# Fitting a nanobody to an EthD family reductase

A tyrosine on a helix marks one side of this binding site on the target, an EthD family reductase. From its ring, a largely nonpolar surface runs along the helix and across neighboring strands to a more polar helical rim.

Target sequence: MSVKLTVIYDNPADPRAFEEHYRSTHVPLAGKVPGVRRAELAKVFPKEDGSPTPAYRVAELYFDEYGSAVAAIGTPEGKALLDDAQTLGRSGVKFLLCDIER

Starting nanobody: QVQLQESGGGLVQAGGSLRLSCAASGRTSSINVMGWFRQAPGKEREFVAAIHWRSGSAYDADSVKGRFAISRDNAKNTVYLQMNSLKPEDTAVYYCAADTEDILRLLQEKADYWGQGTQVTVSS

Modelled complex:
């Protein structure tokens, strides 16, 4: 049964600073987590009028099963990634561990 | 609101076994997940095992898989860590943790409640 960790970031106060940290620090941390089958990193399309979107960025980490996700997230590398996501997401972040229903 | 008390630590020879206990008291009905962490001298605390309180579904860190097993006794509000085939590398203070929300909070070491820790020393 496939599983994913979904990370949803709210709009940051300083998008330029967010993007610099994301690229320079966060993405490399994600690359160190063992057992991640696939990752998708996405940026929400902005609205034409500049009003806030429901979210700013979404990340998806895929795992073969629930136990694999727990083991991966429980590593020092997994903890470091989620701690860094909390720092990035100081304006708001959600973590969702999802069962992928086919 | 919830108090956690570890016991069962001690000195053991390599290859030996120990069983750690963590008794929960207070408002335990709110607990959703419990787990064990360990911290060796000079190292960061690391995840060892977790168990969902109601279902009993258990998960282990890869470093202890096949050697350690977490279990629970609902009647005693207690979780156990059975540690077999112990190695000197398993020497650490072992901490019990409980969270009222979810396993992700536990894995981030942001659990609502923590025990004081119990020392496990594995001699070569």
């Amino acid at each position: 049964m496939s599983v994913k960790l979904t990370v949803i970031y709210d709009n940051p106060a300083d998008p330029r600073a967010f993007e610099e940290h994301y690229r320079s620090t966060h993405v490399p941390l994600a690359g160190k987590v063992p057992g991640v089958r696939r990752a998708e990193l996405a940026k929400v399309f902005p609205k034409e009028d500049g009003s806030p979107t429901p979210a700013y960025r979404v990340a998806e980490l895929y795992f073969d099963e629930y136990g694999s996700a727990v083991a991966a997230i429980g590593t020092p590398e997994g903890k470091a990634l989620l701690d860094d996501a909390q720092t990035l997401g100081r304006s708001g972040v959600k973590f969702l561990l999802c069962d992928i229903e086919r | 609101q919830v108090q956690l008390q570890e016991s069962g630590g001690g000195l053991v020879q390599a290859g030996g076994s120990l069983r750690l206990s963590c008794a929960a008291s207070g408002r335990t009905s709110s607990i959703n997940v419990m787990g064990w962490f360990r911290q060796a001298p000079g190292k960061e605390r690391e995840f060892v095992a977790a168990i969902h309180w109601r279902s009993g579904s258990a998960y282990d860190a890869d470093s202890v898989k096949g050697r350690f097993a977490i279990s629970r006794d609902n009647a005693k509000n207690t979780v156990y860590l059975q540690m077999n085939s112990l190695k000197p590398e398993d020497t650490a203070v072992y901490y019990c943790a409980a969270d009222t929300e979810d396993i992700l909070r536990l894995l981030q070491e942001k659990a609502d409640y923590w025990g004081q820790g119990t020392q496990v020393t594995v001699s070569s």

Every structure and change in binding described here comes from computation, with nothing measured at the bench. Residues are numbered sequentially along each chain, not by an antibody scheme.

Initially, the nanobody's CDR2 meets target Tyr66 through His52 and Tyr59, while framework Phe47 rests on target Val70 and Gly74. In CDR3, Ile103 and Leu107 lie against the same helix, Leu104 reaches the strands, and Gln108 and Glu109 meet the rim. Each candidate mutates the baseline, meaning the best nanobody so far.

## The Tyr66 helix and the rim

The first candidate is Y59I/Q108H. Binder Tyr59 lies across target Tyr66, Gly67 and Val70, and binder Gln108 touches target Leu82. Our model suggests that the pair greatly hinders recognition of the target, so the baseline stays.

Ile59 keeps the same partners. His108 retains target Leu82 and adds packing and hydrogen bonds with Asp83, including its backbone, while binder Leu104 gains target Leu96. Extra contacts need not mean a better design: a branched isoleucine may cover the helix less well than a flat ring, though either mutation could be responsible.

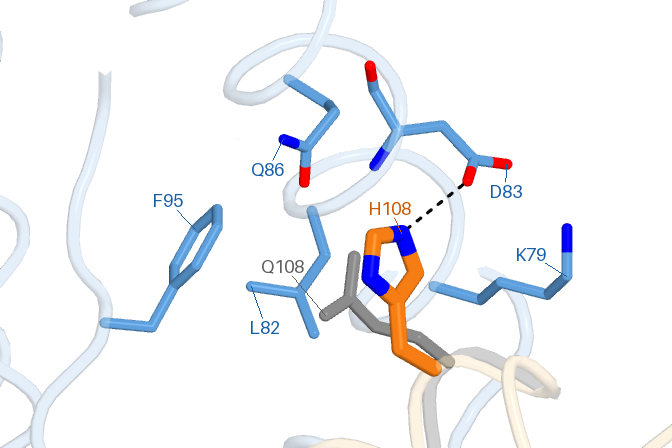
Q108H near target Leu82, Asp83 and Gln86, with the old side chain gray, the new one orange and target residues blue. Here and below, any dashes link polar atoms that lie close in one sampled model; only those that persist from model to model count as bonds in the text.

Y59F removes only the hydroxyl from the ring covering target Tyr66, Gly67 and Val70. Predicted affinity turns out about the same, and Tyr59 is retained. Phe59 preserves all those contacts, which suggests that the ring does the work and the hydroxyl adds little.

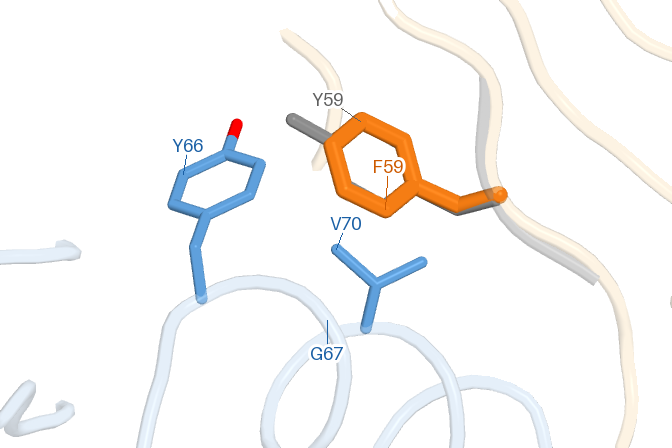
Y59F beside target Tyr66, Gly67 and Val70.

H52L/Y59V/L107I changes the histidine that hydrogen-bonds to target Tyr66, the ring over the helix, and the leucine against target Val70 and Ile73. Compared with the baseline, the prediction is far worse. The model cannot place this nanobody reliably, so there are no new contacts to interpret. Losing a hydrogen bond and a ring while moving a side-chain branch may disturb too much of the fit.

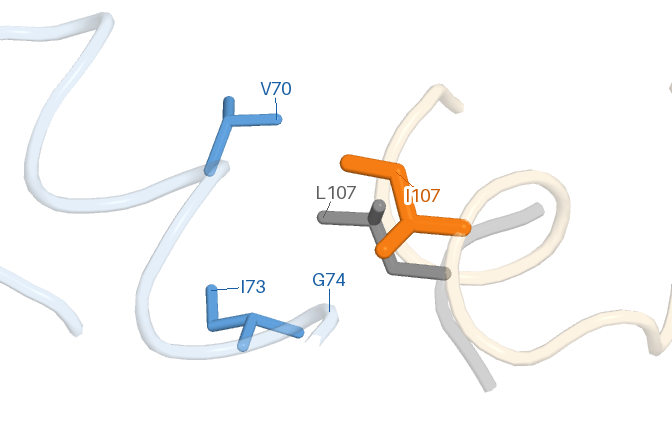
L107I beside target Val70, Ile73 and Gly74.

H52N/E109Q/K110P replaces the same histidine at target Tyr66, the glutamate against target Lys79, and a lysine that grazes target Asp83 and Gln86. Relative to the baseline, it sharply weakens the modelled association. No dependable binding arrangement emerges. Proline could distort CDR3 by restricting its backbone, or asparagine could be a poor partner for the target's ring.

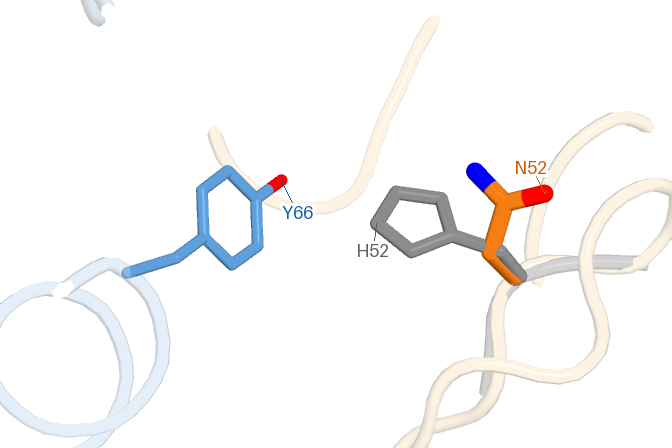
H52N near target Tyr66, with the variant overlaid on the earlier design's pose.

H52F alone exchanges the hydrogen-bond partner of target Tyr66 for a nonpolar ring. Our model suggests that this enhances recognition of the target, and it becomes the baseline.

Phe52 now packs against that tyrosine, and binder Lys110 gains a hydrogen bond to target Gln86. A surface hydrogen bond competes with water, so contact between aromatic rings may be worth more here than the bond it replaces.

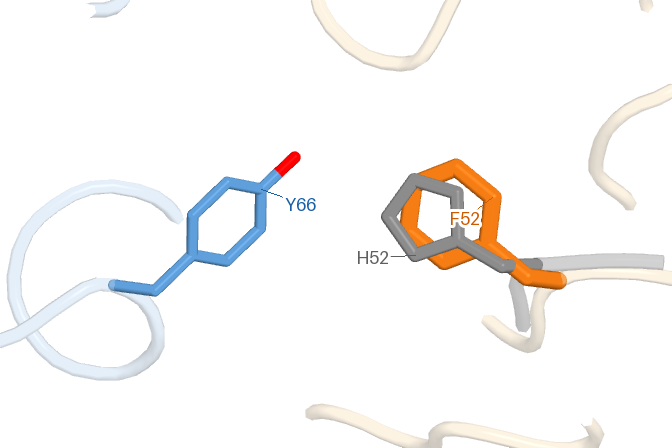
H52F beside target Tyr66.

## The rim around Lys79, Leu82 and Gln86

S55D/Q108M alters a CDR2 serine with no consistent target partner and the glutamine touching target Leu82. Computed affinity turns out higher, and both mutations join Phe52 in the baseline.

Met108 keeps target Leu82 and extends to Gln86 and Phe95, while binder Leu107 loses a contact with target Gly74. Asp55 finds no lasting partner. A flexible, nonpolar methionine plausibly suits the space between rim and strand, but the gain belongs to the pair.

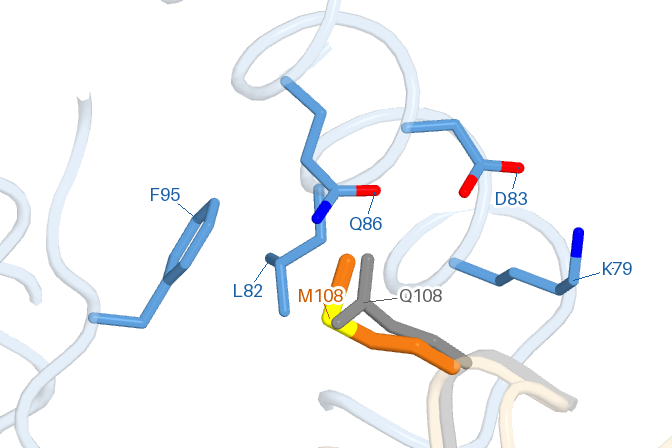
Q108M among target Leu82, Gln86 and Phe95.

M108Q/E109Q reverses the methionine that meets target Leu82, Gln86 and Phe95, and neutralizes the glutamate at target Lys79. Candidate and baseline come out roughly equivalent in the prediction, so the baseline stands.

Gln108 reaches only target Leu82, and Gln109 stays against target Lys79. Perhaps Gln109 offsets the lost packing, or perhaps methionine matters less than its contacts imply and binder Asp55 contributes indirectly.

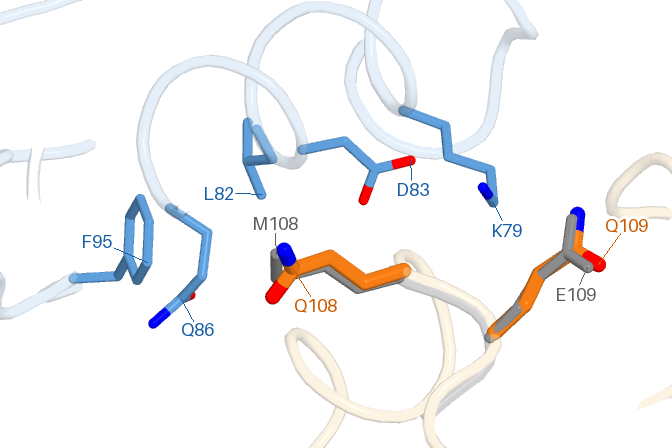
M108Q/E109Q near target Lys79, Leu82, Gln86 and Phe95.

F52A/E109L trims the ring against target Tyr66 to a methyl group and makes the neighbor of target Lys79 nonpolar. Relative to the baseline, the predicted association weakens. Ala52 has no stable contact with the target, whereas Leu109 still meets the lysine. Lost aromatic packing is the simplest explanation, although leucine beside a charged residue may also carry a cost.

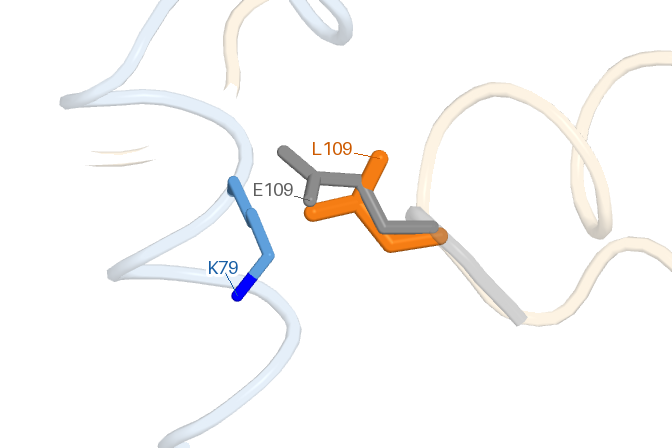
E109L beside target Lys79.

## The nonpolar center at Val70, Ile73 and the strands

Y59G/I103L/L107W changes side chains that converge on target Val70. Binder Tyr59 also covers target Tyr66 and Gly67, and binder Leu107 touches target Ile73. Our model suggests that the combination severely hinders recognition, and it leaves the nanobody's placement uncertain. Glycine probably uncovers part of the helix, while tryptophan may crowd another part.

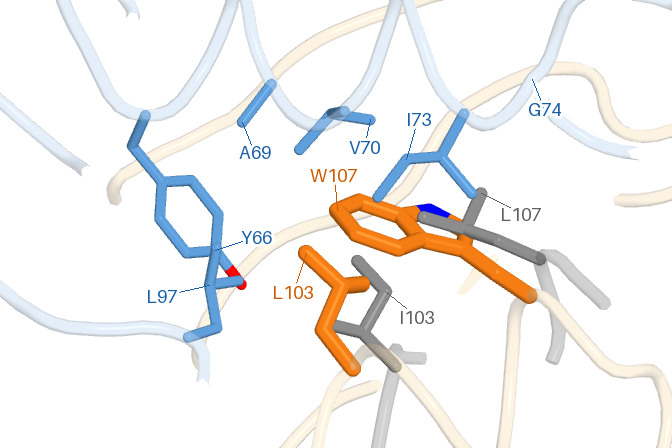
I103L/L107W near target Tyr66, Val70, Ile73 and Leu97.

I103L/L107V/K110I reshapes the isoleucine on target Val70, shortens the leucine on target Val70 and Ile73, and replaces the lysine hydrogen-bonded to target Gln86. Expected affinity turns out much lower, with no trustworthy structure of the complex. The aliphatic swaps look conservative, but length and branching may matter as much as hydrophobicity against this helix. The lysine's share cannot be separated out.

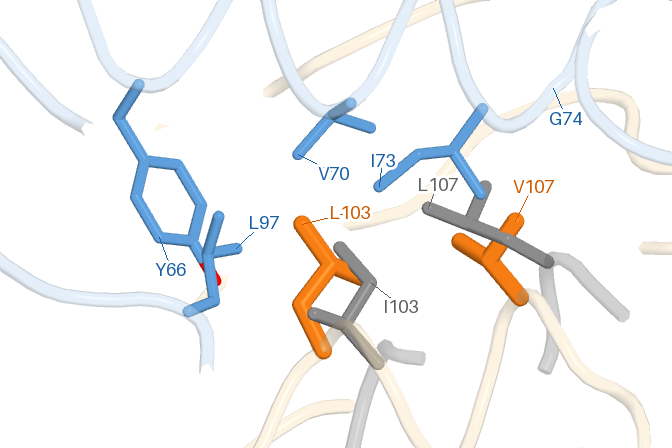
I103L/L107V near target Val70, Ile73 and Gly74.

Y59H/L104F/L107V alters the ring and the leucine that share target Val70, and enlarges binder Leu104, which nestles among target Leu5, Ile73, Phe95 and Leu97. Set against the baseline, the computed result is far worse. The model settles on no convincing orientation. Phenylalanine may be too bulky for its recess, while histidine and valine offer the helix less nonpolar surface.

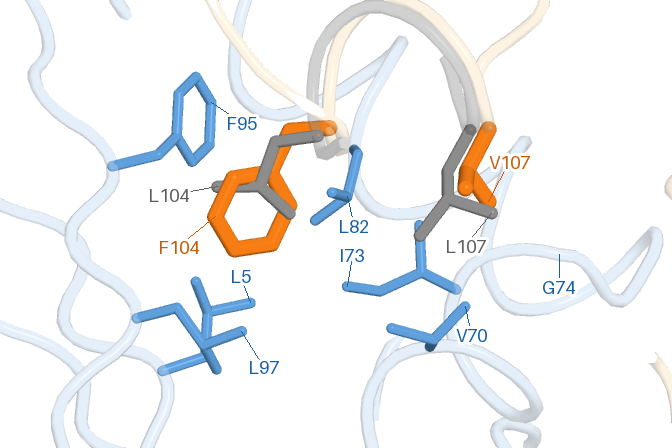
L104F/L107V among target Leu5, Val70, Ile73, Phe95 and Leu97.

F52L/Y59R/L104V replaces the rings on target Tyr66 and shortens the leucine reaching target Leu5, Ile73, Phe95 and Leu97. Relative to the baseline, it greatly weakens the predicted association. The geometry is too uncertain to assign contacts. Valine may fall short of the strands, and arginine would bring charge to a mostly nonpolar patch.

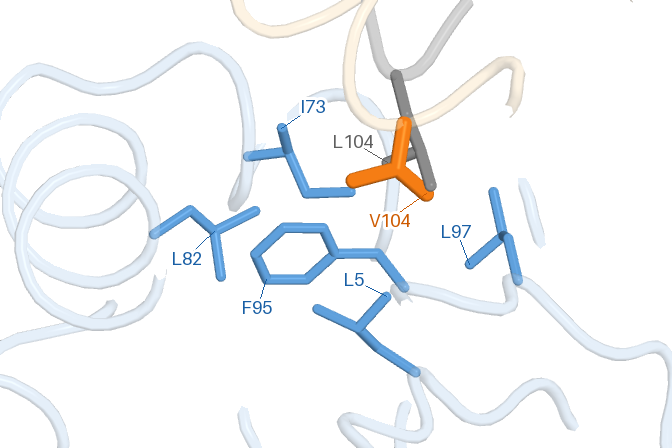
L104V among target Leu5, Ile73, Phe95 and Leu97.

## The flanks at Tyr66 and Gln86

Y59W enlarges the ring lying over target Tyr66, Gly67 and Val70. Our model suggests that it hinders recognition of the target, so tyrosine stays.

Trp59 touches the same residues, and the contacts alone do not explain the drop. Since phenylalanine is tolerated in the starting design, this position seems to prefer the size and shape of a single six-membered ring.

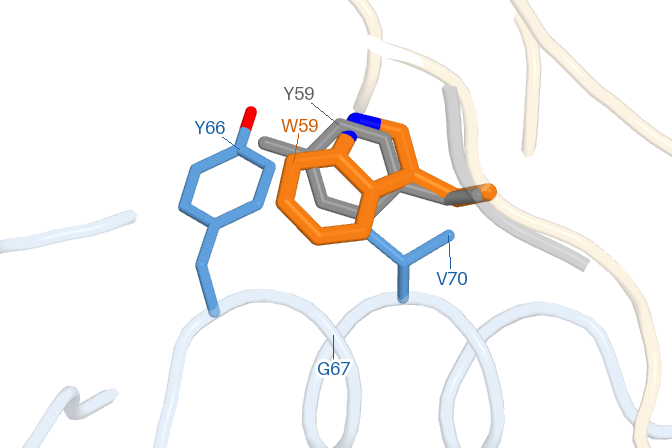
Y59W beside target Tyr66, Gly67 and Val70.

E109Q/K110L/A111S changes the glutamate against target Lys79, the lysine hydrogen-bonded to target Gln86, and an alanine with no regular target contact. Predicted affinity turns out higher, and all three mutations enter the baseline.

Gln109 still rests on target Lys79, Leu110 only brushes target Gln86, and Ser111 has no persistent partner. No new contact accounts for the gain, and a hydrogen bond is actually lost. The uncharged stretch may favor a suitable loop shape or shed water more easily at the rim, but no single mutation can take the credit.

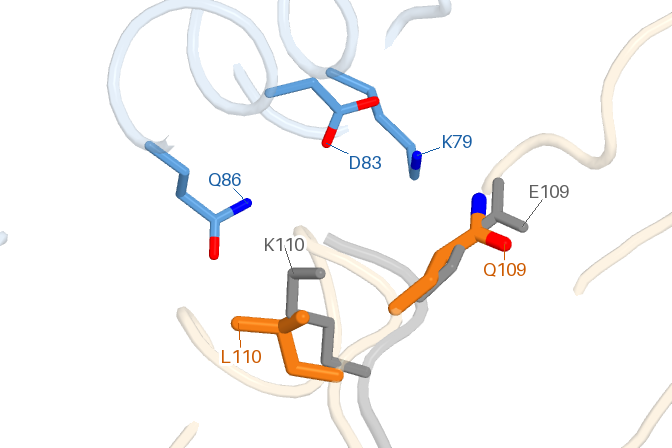
E109Q/K110L near target Lys79, Asp83 and Gln86.

Y59I/L110W replaces the ring on target Tyr66, Gly67 and Val70 and enlarges the leucine skimming target Gln86. The modelled comparison puts this candidate far behind the baseline, without a reliable docking arrangement. Ile59 also appears in the first candidate, alongside a different mutation, which casts suspicion on the loss of the ring without clearing Trp110.

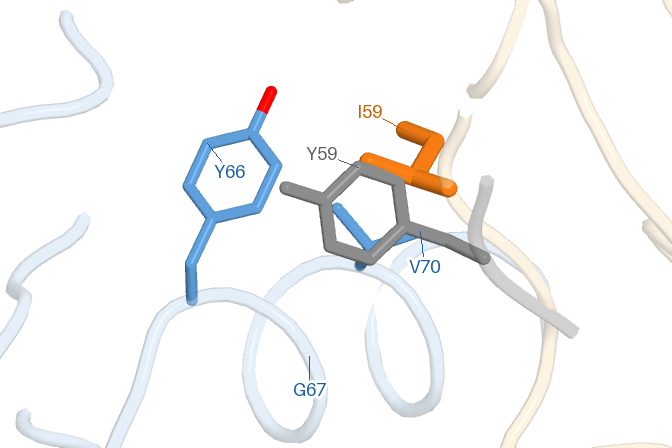
Y59I beside target Tyr66, Gly67 and Val70.

F52W/Y59G/I103Y enlarges the phenylalanine on target Tyr66 and the isoleucine on target Val70, and removes the side chain that spans both. Relative to the baseline, the computed association is much weaker. How the nanobody would sit is unresolved. Extra bulk nearby apparently cannot stand in for binder Tyr59, and it may cause crowding of its own.

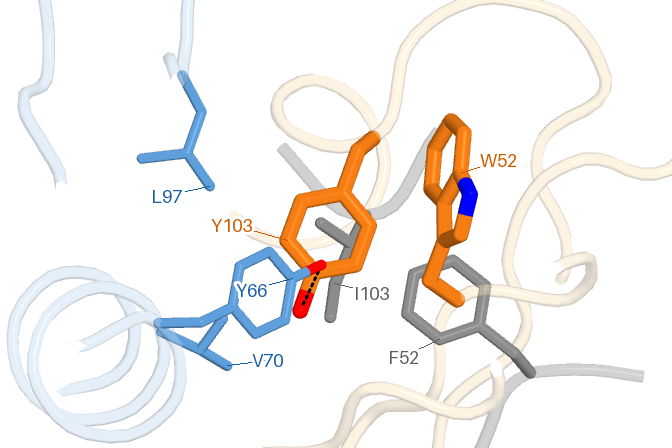
F52W/I103Y near target Tyr66, Val70 and Leu97.

F52L/M108Q/L110S changes the ring on target Tyr66, the methionine spanning target Leu82, Gln86 and Phe95, and the leucine at the edge of target Gln86. Our model suggests that together they hinder recognition.

Leu52 still meets target Tyr66, which binder Ile103 now touches too. Gln108 keeps only target Leu82, and Ser110 makes no sustained contact. Reduced nonpolar coverage on both flanks is a plausible cause.

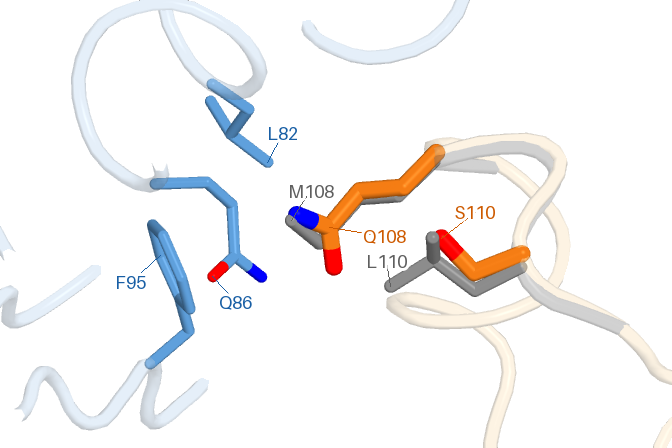
M108Q/L110S near target Leu82, Gln86 and Phe95.

F52L/M108L puts leucine in place of both the ring on target Tyr66 and the methionine on target Leu82, Gln86 and Phe95. Modelled affinity turns out lower.

Leu52 makes only glancing contact with target Tyr66, although binder Ile103 again picks up that ring. Leu108 reaches just target Leu82. Both positions remain hydrophobic, so the loss probably reflects shape or reach at one or both.

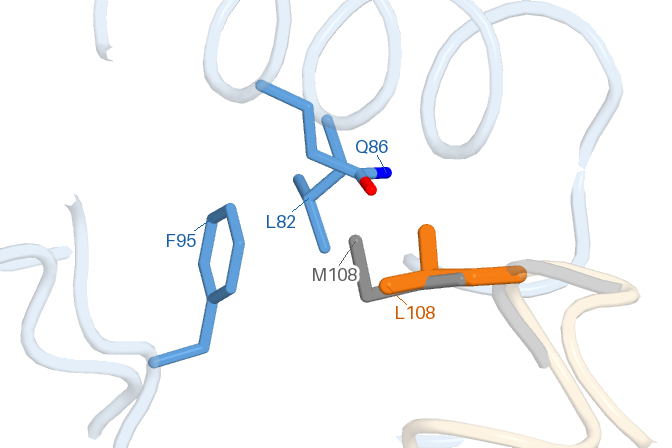
M108L near target Leu82, Gln86 and Phe95.

S29G/D55S/L110P alters a CDR1 serine and a CDR2 aspartate, neither in regular contact with the target, plus the leucine that grazes target Gln86. Against the baseline, the prediction is worse, and the mutations are dropped.

None of the new residues holds a target contact. Elsewhere, binder Phe47 gains a backbone-to-backbone hydrogen bond with target Gly74 and binder Ile103 meets target Tyr66, but binder Leu104 loses target Leu97. Proline may shift CDR3 away from the strands, though added flexibility in CDR1 or the loss of Asp55 could also matter.

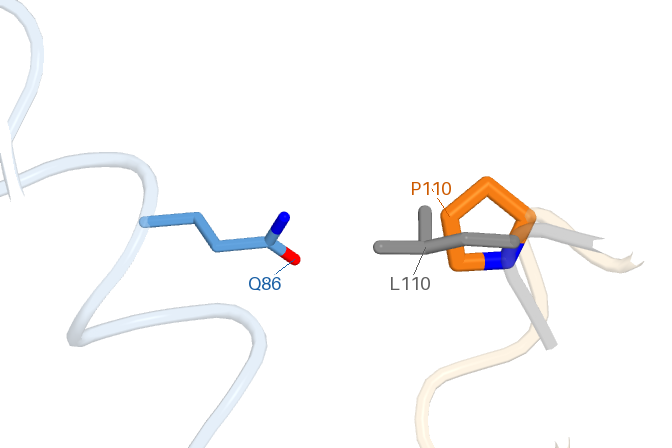
L110P near target Gln86.

## The whole interface

The best design carries H52F/S55D/Q108M/E109Q/K110L/A111S. It is predicted to bind far better than the starting nanobody, and its interface is modelled with confidence.

Final nanobody: QVQLQESGGGLVQAGGSLRLSCAASGRTSSINVMGWFRQAPGKEREFVAAIFWRDGSAYDADSVKGRFAISRDNAKNTVYLQMNSLKPEDTAVYYCAADTEDILRLLMQLSDYWGQGTQVTVSS

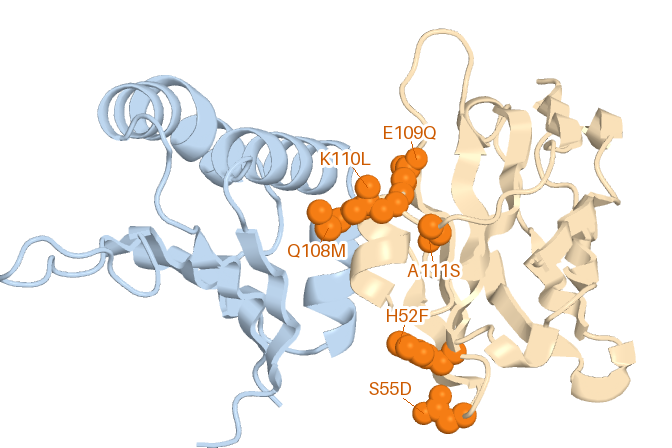
The final complex, with the target pale blue, the binder pale orange and side chains that differ from the start shown as orange spheres.

Around target Tyr66, the predictions favor six-membered aromatic rings: phenylalanine at binder position 52, and tyrosine or phenylalanine at 59. These preferences have the firmest support because single mutations test them.

At the center, they favor the original nonpolar side chains. Binder Phe47, which is never mutated, joins Ile103 and Leu107 around target Val70, while binder Leu104 fits among target Leu5, Ile73, Phe95, Leu96 and Leu97. Every candidate that changes binder position 103, 104 or 107 fares far worse, though always with several mutations at once.

At the rim, the favored design has a long, flexible methionine at binder position 108, reaching target Leu82, Gln86 and Phe95. The binder's uncharged Gln109, Leu110 and Ser111 follow, with the glutamine against target Lys79. These residues, like binder Asp55, are supported only in combination.

The predictions argue against tryptophan at binder position 59 and, less directly, against losing either CDR2 ring, reshaping the central aliphatic side chains, or placing proline at 110. Overall, they favor closely fitted nonpolar packing over additional hydrogen bonds.